Target, a WYL domain-containing protein from the Terrabacteria group: MSDPKVELARQVFKALWEAGPQGLDRDALAHALGVGDREMREAVELCAKLSARPSVAGAKPEVVGFDPMTRRYHIANSPEQADRIMAYALSYIRSSLERVLAYREARTLRWGDSEMPQTIQQALFEAENSMRRWR

Starting nanobody (both chains numbered sequentially): QVQLQESGGGVVGPGGSLRLACAFSGRTSSIYASAWFRQTPGEERDFVAAIRRSDDDTSYGDFVEGRFTITRDNAKNTVNLQMNFLKPEDTADYYCAAVLWPFNLGKYDYWGQGTQVTVSS

In silico complex, binder last:
């Protein structure tokens, strides 16, 4: 019937839905799924993507993720909790972009920009534009 | 596993009202949403209304136009559809359904057997 990854994403949703507003911490969620931490995090990511764009008639978009205030995974119960979940996810994106831009700076200082692949140059251009919008 | 049983169908004149009920049994704590669908002979099943279990947030099909209200009674484990200002076009078999998550490939998992609503002059 379905992709094993989608089935695990369904199990994430079910576990968090049944837990209610208090959610589940990292260990409890991994235990409920019967998987390790990495596989659990990948399943949460897929669950979040699928839940944001529901396919069932009458379903609502749901925000699924980690809330750093509670240190637990949730299906968001309020806009404020959804904002915390989103802000936490954005902090990882910001840190990754900062590291990539540091790599570019070091590469340029040591070897200039010559012979840099076009695909990397285009991706760096997009990364810099994203950082400017985050200010 | 979840079992669903509809009741409340019948015959009514145009402009009349009916109240449908769907009784749930089994593992109802897993239900994300409950819904009503309807089907006329030779046509596809139409979405009527849905209600989220946790906060009773509701959705309605466009044709409802404010005439129907879905509600949930947690104590009785029922979901009800109040249907007002009924039109001949509302004549159909009405089905109760339940789903465990919002991304189930467009499908509800559990269905009742249906209850007939007939609106005739």
């Amino acid at each position: 019937m379905s992709d094993p990854k989608v089935e695990l994403a369904r199990q994430v949703f079910k576990a968090l839905w049944e837990a209610g507003p208090q959610g589940l911490d990292r260990d409890a969620l991994a235990h409920a799924l019967g998987v390790g931490d990495r596989e659990m995090r990948e399943a949460v990511e897929l669950c979040a993507k699928l839940s944001a764009r529901p396919s069932v008639a009458g379903a609502k978009p749901e925000v699924v993720g980690f809330d750093p205030m509670t240190r637990r995974y949730h299906i968001a119960n309020s806009p404020e909790q959804a904002d915390r979940i989103m802000a936490y996810a954005l902090s990882y994106i910001r840190s990754s972009l900062e590291r990539v831009l540091a790599y570019r700076e070091a590469r340029t200082l040591r070897w200039g920009d010559s012979e840099m692949p076009q695909t990397i140059q285009q991706a760096l251009f997009e990364a810099e534009n994203s950082m400017r919008r985050w200010r | 596993q979840v079992q669903l049983q509809e009741s409340g169908g019948g015959v009514v004149g145009p402009g009349g009202s009916l109240r449908l009920a769907c009784a749930f049994s089994g593992r109802t704590s897993s239900i994300y949403a409950s819904a009503w669908f309807r089907q006329t002979p030779g046509e596809e099943r139409d979405f009527v209304a849905a209600i989220r279990r946790s906060d009773d947030d509701t959705s309605y099909g466009d044709f409802v136009e404010g005439r129907f209200t879905i509600t949930r009674d947690n104590a009785k484990n029922t979901v009800n559809l109040q249907m007002n200002f009924l039109k001949p076009e509302d004549t159909a078999d009405y089905y109760c359904a339940a789903v465990l998550w919002p991304f189930n490939l467009g499908k509800y998992d559990y269905w009742g057997q249906g209850t007939q609503v007939t609106v005739s002059s």

All structures and outcomes here came from a structural model, so they are plausible predictions that have not been checked by experiment.

The first variant, S30D/I31V/S54L, was expected to be a weaker binder than the starting design. In CDR1, S30 had hydrogen-bonded to target E18 and the I31 backbone to target W17, while S54 in CDR2 lay against that same tryptophan. The variant could not be placed reliably. Repulsion between the new aspartate and target E18 was one possible cause, but the mutations were not tested separately.

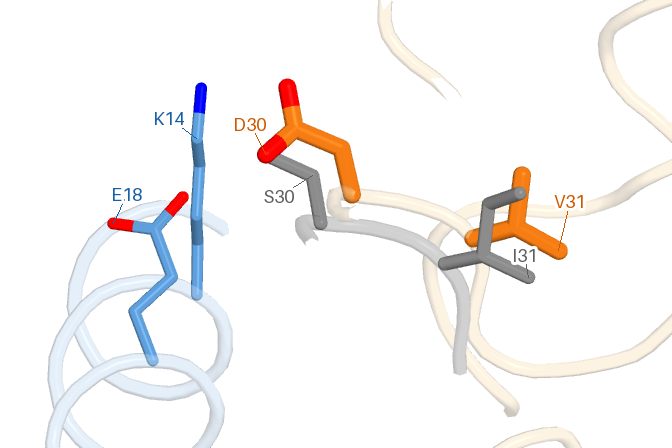
S30D and I31V near target K14 and E18, with old side chains in gray, new ones in orange and target residues in blue. Here and below, any dashes link polar atoms that lie close in one sampled model; only those that persist from model to model count as bonds in the text.

Y108E, in CDR3, left the modelled interface about as good as before. The tyrosine had rested on target V56 and hydrogen-bonded to the backbone of target A57, whereas the glutamate sat near the like-charged target E7. New contacts elsewhere, including framework F37 against target A57, may have compensated. The starting design remained the running best.

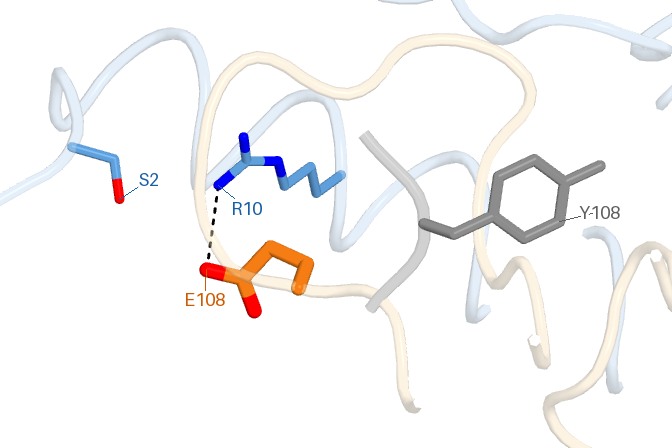
Y108E with target S2 and R10, the old binder superimposed on the new pose.

Y32F/L100F was predicted to destabilize the complex severely. Y32 in CDR1 had nestled among target F13, W17, A59 and E62, hydrogen-bonding to E62 and the target K60 backbone. L100 in CDR3 had only grazed target F13. No dependable pose emerged, so either losing the tyrosine hydroxyl or adding bulk at position 100 could have been responsible.

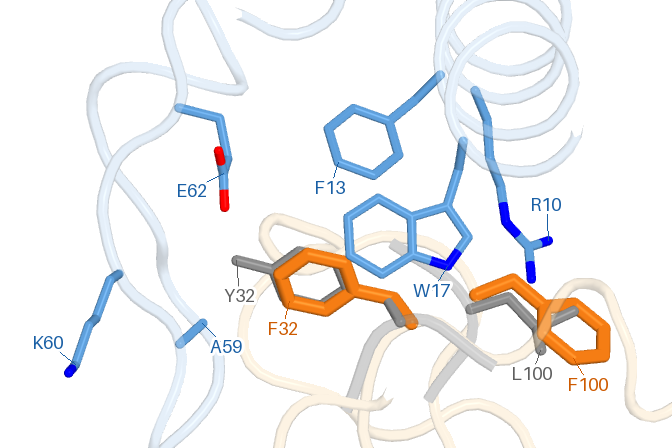
Y32F and L100F among target R10, F13, W17, A59, K60 and E62.

With I31R/R52G, the modelled interface deteriorated. I31 had bonded to target W17 through its backbone, and R52 in CDR2 had lain along target K60 while forming a salt bridge with target E62. Glycine removed that side chain and may have loosened the loop, but the new pose was too uncertain to assign a cause.

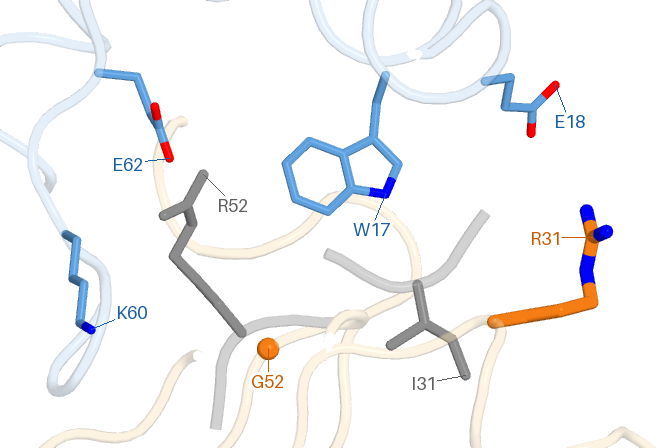
I31R and R52G with target W17, E18, K60 and E62.

Y32F/F103W was expected to be a weaker binder. F103 in CDR3 had occupied a pocket between helices, lined by target A9, R10, F13, C47, L50 and S51. Tryptophan may have been too large for it, and the hydrogen-bonding hydroxyl of binder Y32 was again missing. Without a trustworthy pose, both explanations stayed open.

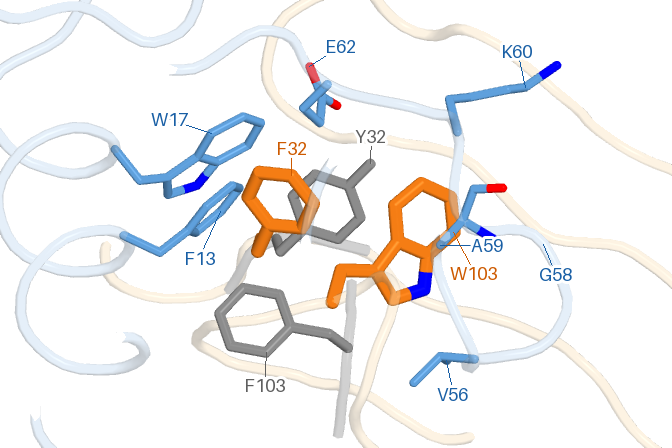
F103W and Y32F laid onto the earlier design's pose, with target F13, W17, V56, G58, A59, K60 and E62.

R52S was predicted to stabilize the complex. The serine gave up the arginine's salt bridge to target E62 and only brushed target G58 and K60. However, the neighbouring binder R53 took over that bridge, settled against target W17 and hydrogen-bonded to the target A76 backbone. A smaller residue at 52 probably let CDR2 rearrange, outweighing the polar contacts that binder D57 and S59 lost with target K60. This variant became the running best.

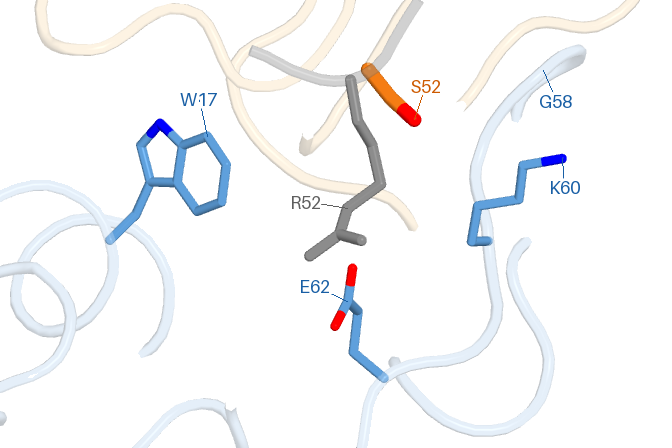
R52S beside target W17, G58, K60 and E62.

Adding K107E made no appreciable difference to the modelled interface. Both lysine and glutamate at this CDR3 position merely skimmed target V56, which probably explained why a charge reversal mattered so little. The mutation was set aside.

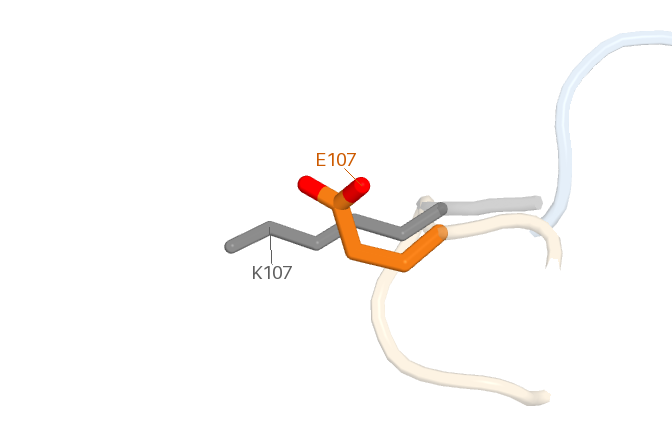
K107E, with no target residue near enough to be drawn.

With S30N/Y32R/P102K, the modelled interface deteriorated sharply. P102 in CDR3 had sat against target F13 and S51, its backbone pairing with that of target S55 and V56. The variant put long, charged side chains in place of both this rigid proline and the Y32 ring, plausibly disrupting the packing around target F13. It gave no reliable pose in which to check this.

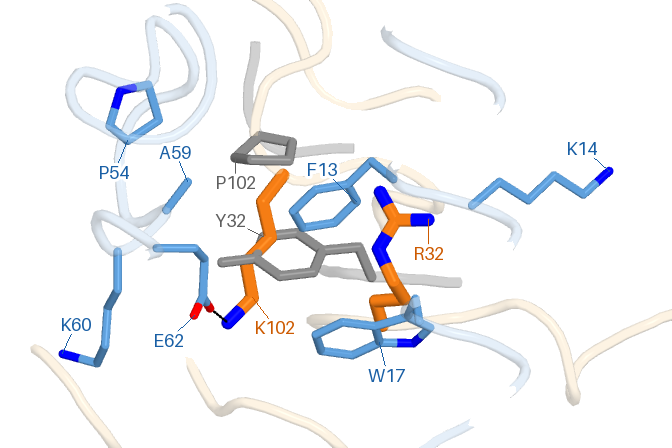
P102K and Y32R with target F13, K14, W17, P54, A59, K60 and E62.

S30N/F103N was predicted to destabilize the complex. Binder position 30 exchanged its hydrogen bond to target E18 for contact with target K14. N103 abandoned the phenylalanine's pocket and paired with the backbone of target S55 and V56, while binder P102 lost its bond to S55. This suggested that CDR3 had slipped, sacrificing hydrophobic burial.

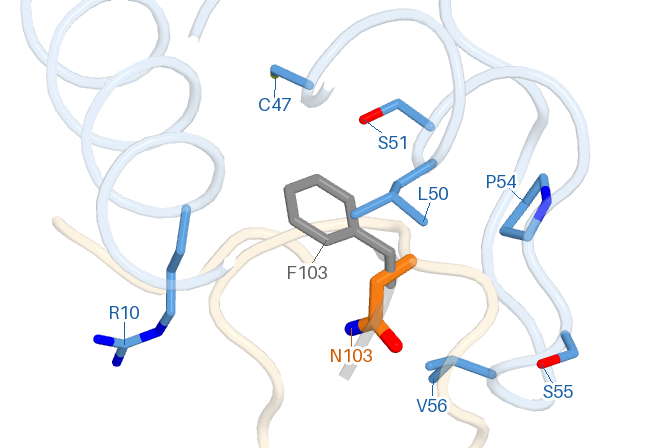
F103N with target R10, C47, L50, S51, P54, S55 and V56.

F103N/L105Y was expected to be a stronger binder. This time N103 stayed against target L50 and hydrogen-bonded to target S55 and the backbones of target L50 and R53. Y105, also in CDR3, kept the leucine's backbone bond to target S55 and added contact with target V6, while binder W101 extended onto target V6 and A9.

Asparagine therefore seemed workable when its amide found partners and nearby aromatics covered the helix. The contrast with the previous variant could have come from gaining Y105, keeping S30, or both. The pair joined R52S in the running best.

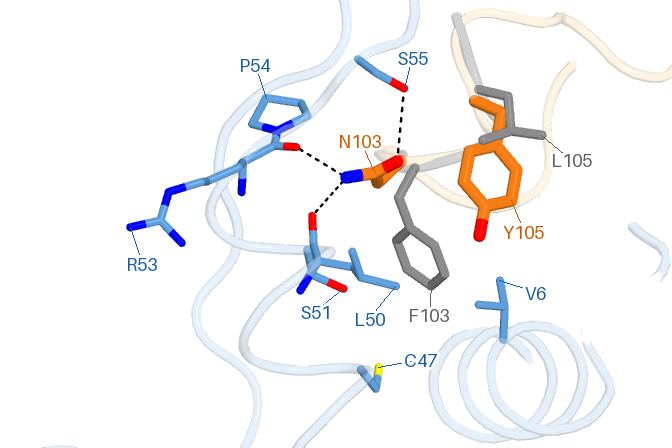
F103N and L105Y with target V6, C47, L50, S51, R53, P54 and S55.

D57E/W101D/Y105E left the predicted stability roughly unchanged and was not kept. W101 had covered target V6, A9, R10, F13 and L50 and hydrogen-bonded to target S51. The aspartate touched target R10, F13 and K14 instead, and its salt bridge with R10 may have offset the lost packing. E105 retained the backbone bond to target S55 but left target V6, and E57 in CDR2 stayed on target K60, close to the like-charged target E62.

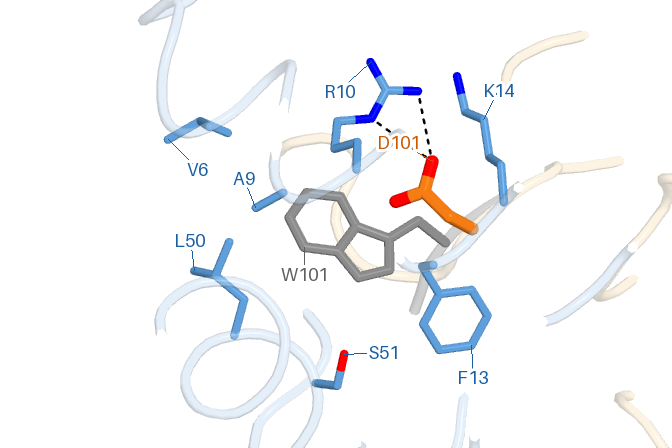
W101D with target V6, A9, R10, F13, K14, L50 and S51.

I31E/L100Y/Y108W made the modelled interface deteriorate. E31 kept its backbone bond to target W17, and Y100 reached target F13, K14 and W17, where leucine had made little contact. Meanwhile binder Y32 lost its contact with target F13, and W108 lacked the tyrosine's hydrogen bond to the target A57 backbone. The larger rings may have added surface at the expense of better-placed interactions.

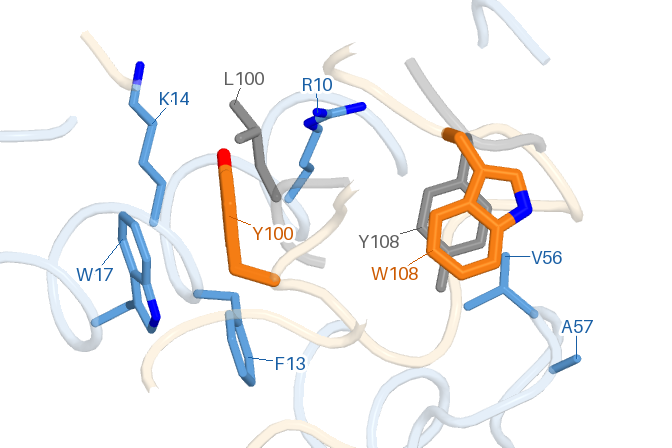
L100Y and Y108W with target R10, F13, K14, W17, V56 and A57.

W101F alone was expected to bind about as well as the running best, which stayed unchanged. Phenylalanine held on to target R10, F13 and L50 but gave up target V6, A9 and the hydrogen bond to target S51. The indole's extra reach and its NH were apparently dispensable.

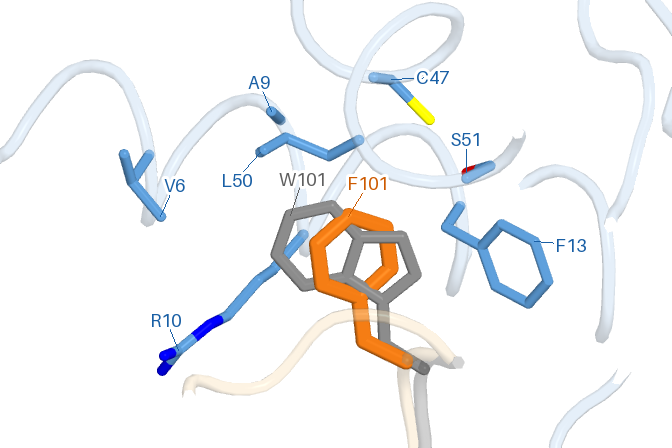
W101F among target V6, A9, R10, F13, C47, L50 and S51.

For D57V/Y108F, the prediction was a less stable complex. Valine lost the aspartate's contact with target K60. F108 still rested on target V56 but had no hydroxyl to offer the target A57 backbone. Binder R53 also lost its polar links to target E62, A76 and N77, so the cost could have arisen in either CDR2 or CDR3.

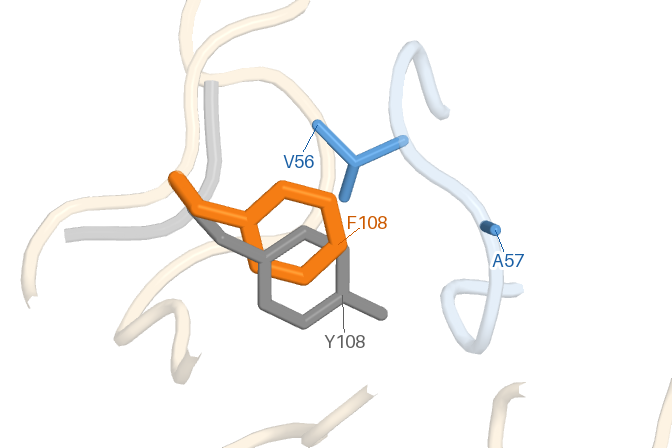
Y108F beside target V56 and A57.

S30N/W101F/P102I was expected to be a much weaker binder. N30 lost the serine's hydrogen bond to target E18. I102 preserved the backbone pairing with target S55 and V56 but shifted from target F13 toward target A59, P61 and E62, and binder Y32 lost its bond to the target K60 backbone. Since W101F alone had been neutral, suspicion fell on the other mutations, perhaps through a branched isoleucine crowding Y32.

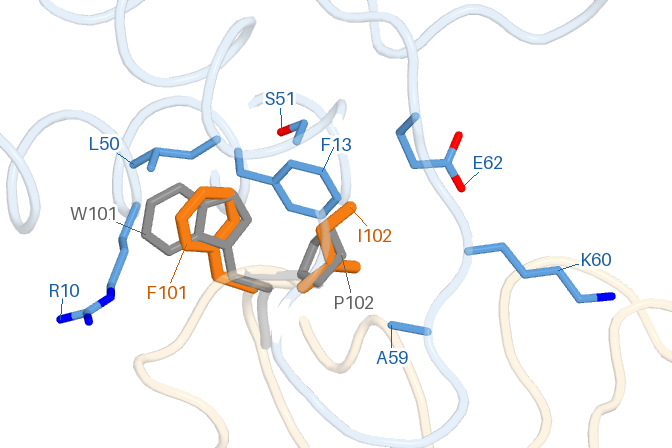
P102I and W101F with target R10, F13, L50, S51, A59, K60 and E62.

S29F, in CDR1, was predicted to destabilize the complex. Serine had hardly reached the target, whereas F29 leaned on target E18 and made a backbone hydrogen bond to target W17. These local gains did not explain the result. The cost may have lain elsewhere, as binder R27 left target K14 and binder R53 lost its bonds to target A76 and N77.

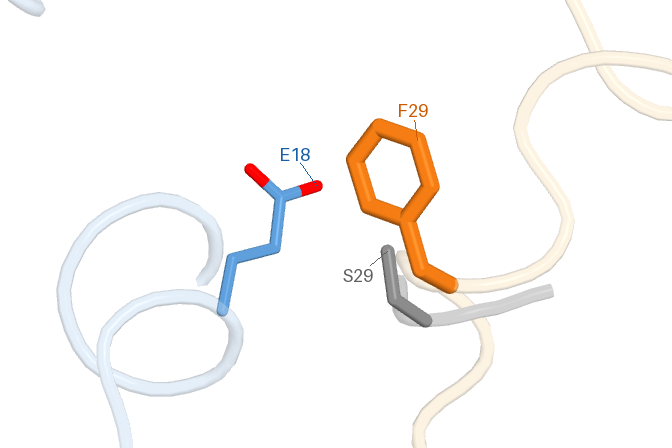
S29F next to target E18.

With R53W/W101F/K107E, the modelled interface improved. W53 only grazed target W17, giving up the arginine's bonds to target E62, A76 and N77. F101 lay against target R10, F13, C47 and L50, and E107 remained peripheral. In CDR1, S29 gained hydrogen bonds to target W17 and E18, and A33 met target G58, suggesting a favorable reseating of the binder. W101F and K107E had each been neutral alone, which hinted at R53W or a combined effect, but R53W was never isolated. All three were kept.

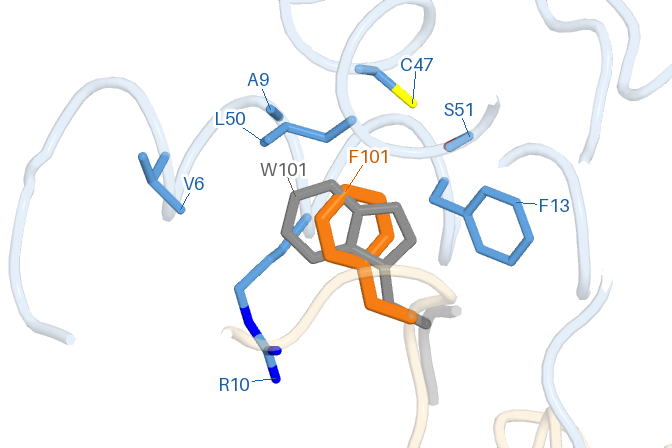
W101F with target V6, A9, R10, F13, C47, L50 and S51.

The overall best design thus carried R52S/R53W/W101F/F103N/L105Y/K107E. It was expected to be a much stronger binder than the start, and its interface was modelled with confidence.

Final sequence: QVQLQESGGGVVGPGGSLRLACAFSGRTSSIYASAWFRQTPGEERDFVAAISWSDDDTSYGDFVEGRFTITRDNAKNTVNLQMNFLKPEDTADYYCAAVLFPNNYGEYDYWGQGTQVTVSS

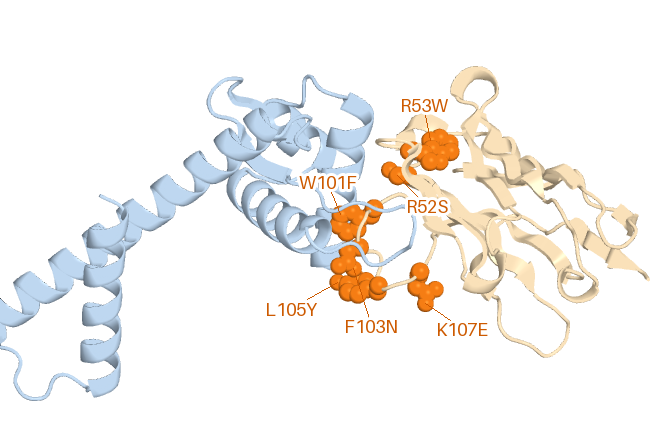
The whole final complex, with the target in pale blue, the binder in pale orange and side chains that differ from the start as orange spheres.

Taken together, the predictions favored a binder that covered target F13 and W17 while hydrogen-bonding along the target loop from S55 to E62. Every improved design kept binder Y32, whose ring and hydroxyl served both purposes, and P102, which presented its backbone to that loop. Binder position 101 accepted tryptophan or phenylalanine against the target helices, and in one combination an aspartate paired with target R10. Position 103 suited either a pocket-filling phenylalanine or, better, a hydrogen-bonding asparagine accompanied by Y105. In CDR2, the predictions preferred serine to arginine at 52, with binder D55 and D57 finally facing target K60.

The predictions disfavored phenylalanine at binder position 29 and every combination that replaced S30, I31, Y32 or P102 or put an aromatic at 100, although those combinations did not isolate a culprit. Tyrosine was the safest choice at 108: glutamate was tolerated, but variants with other aromatics there fared worse. Position 107 accepted either charge.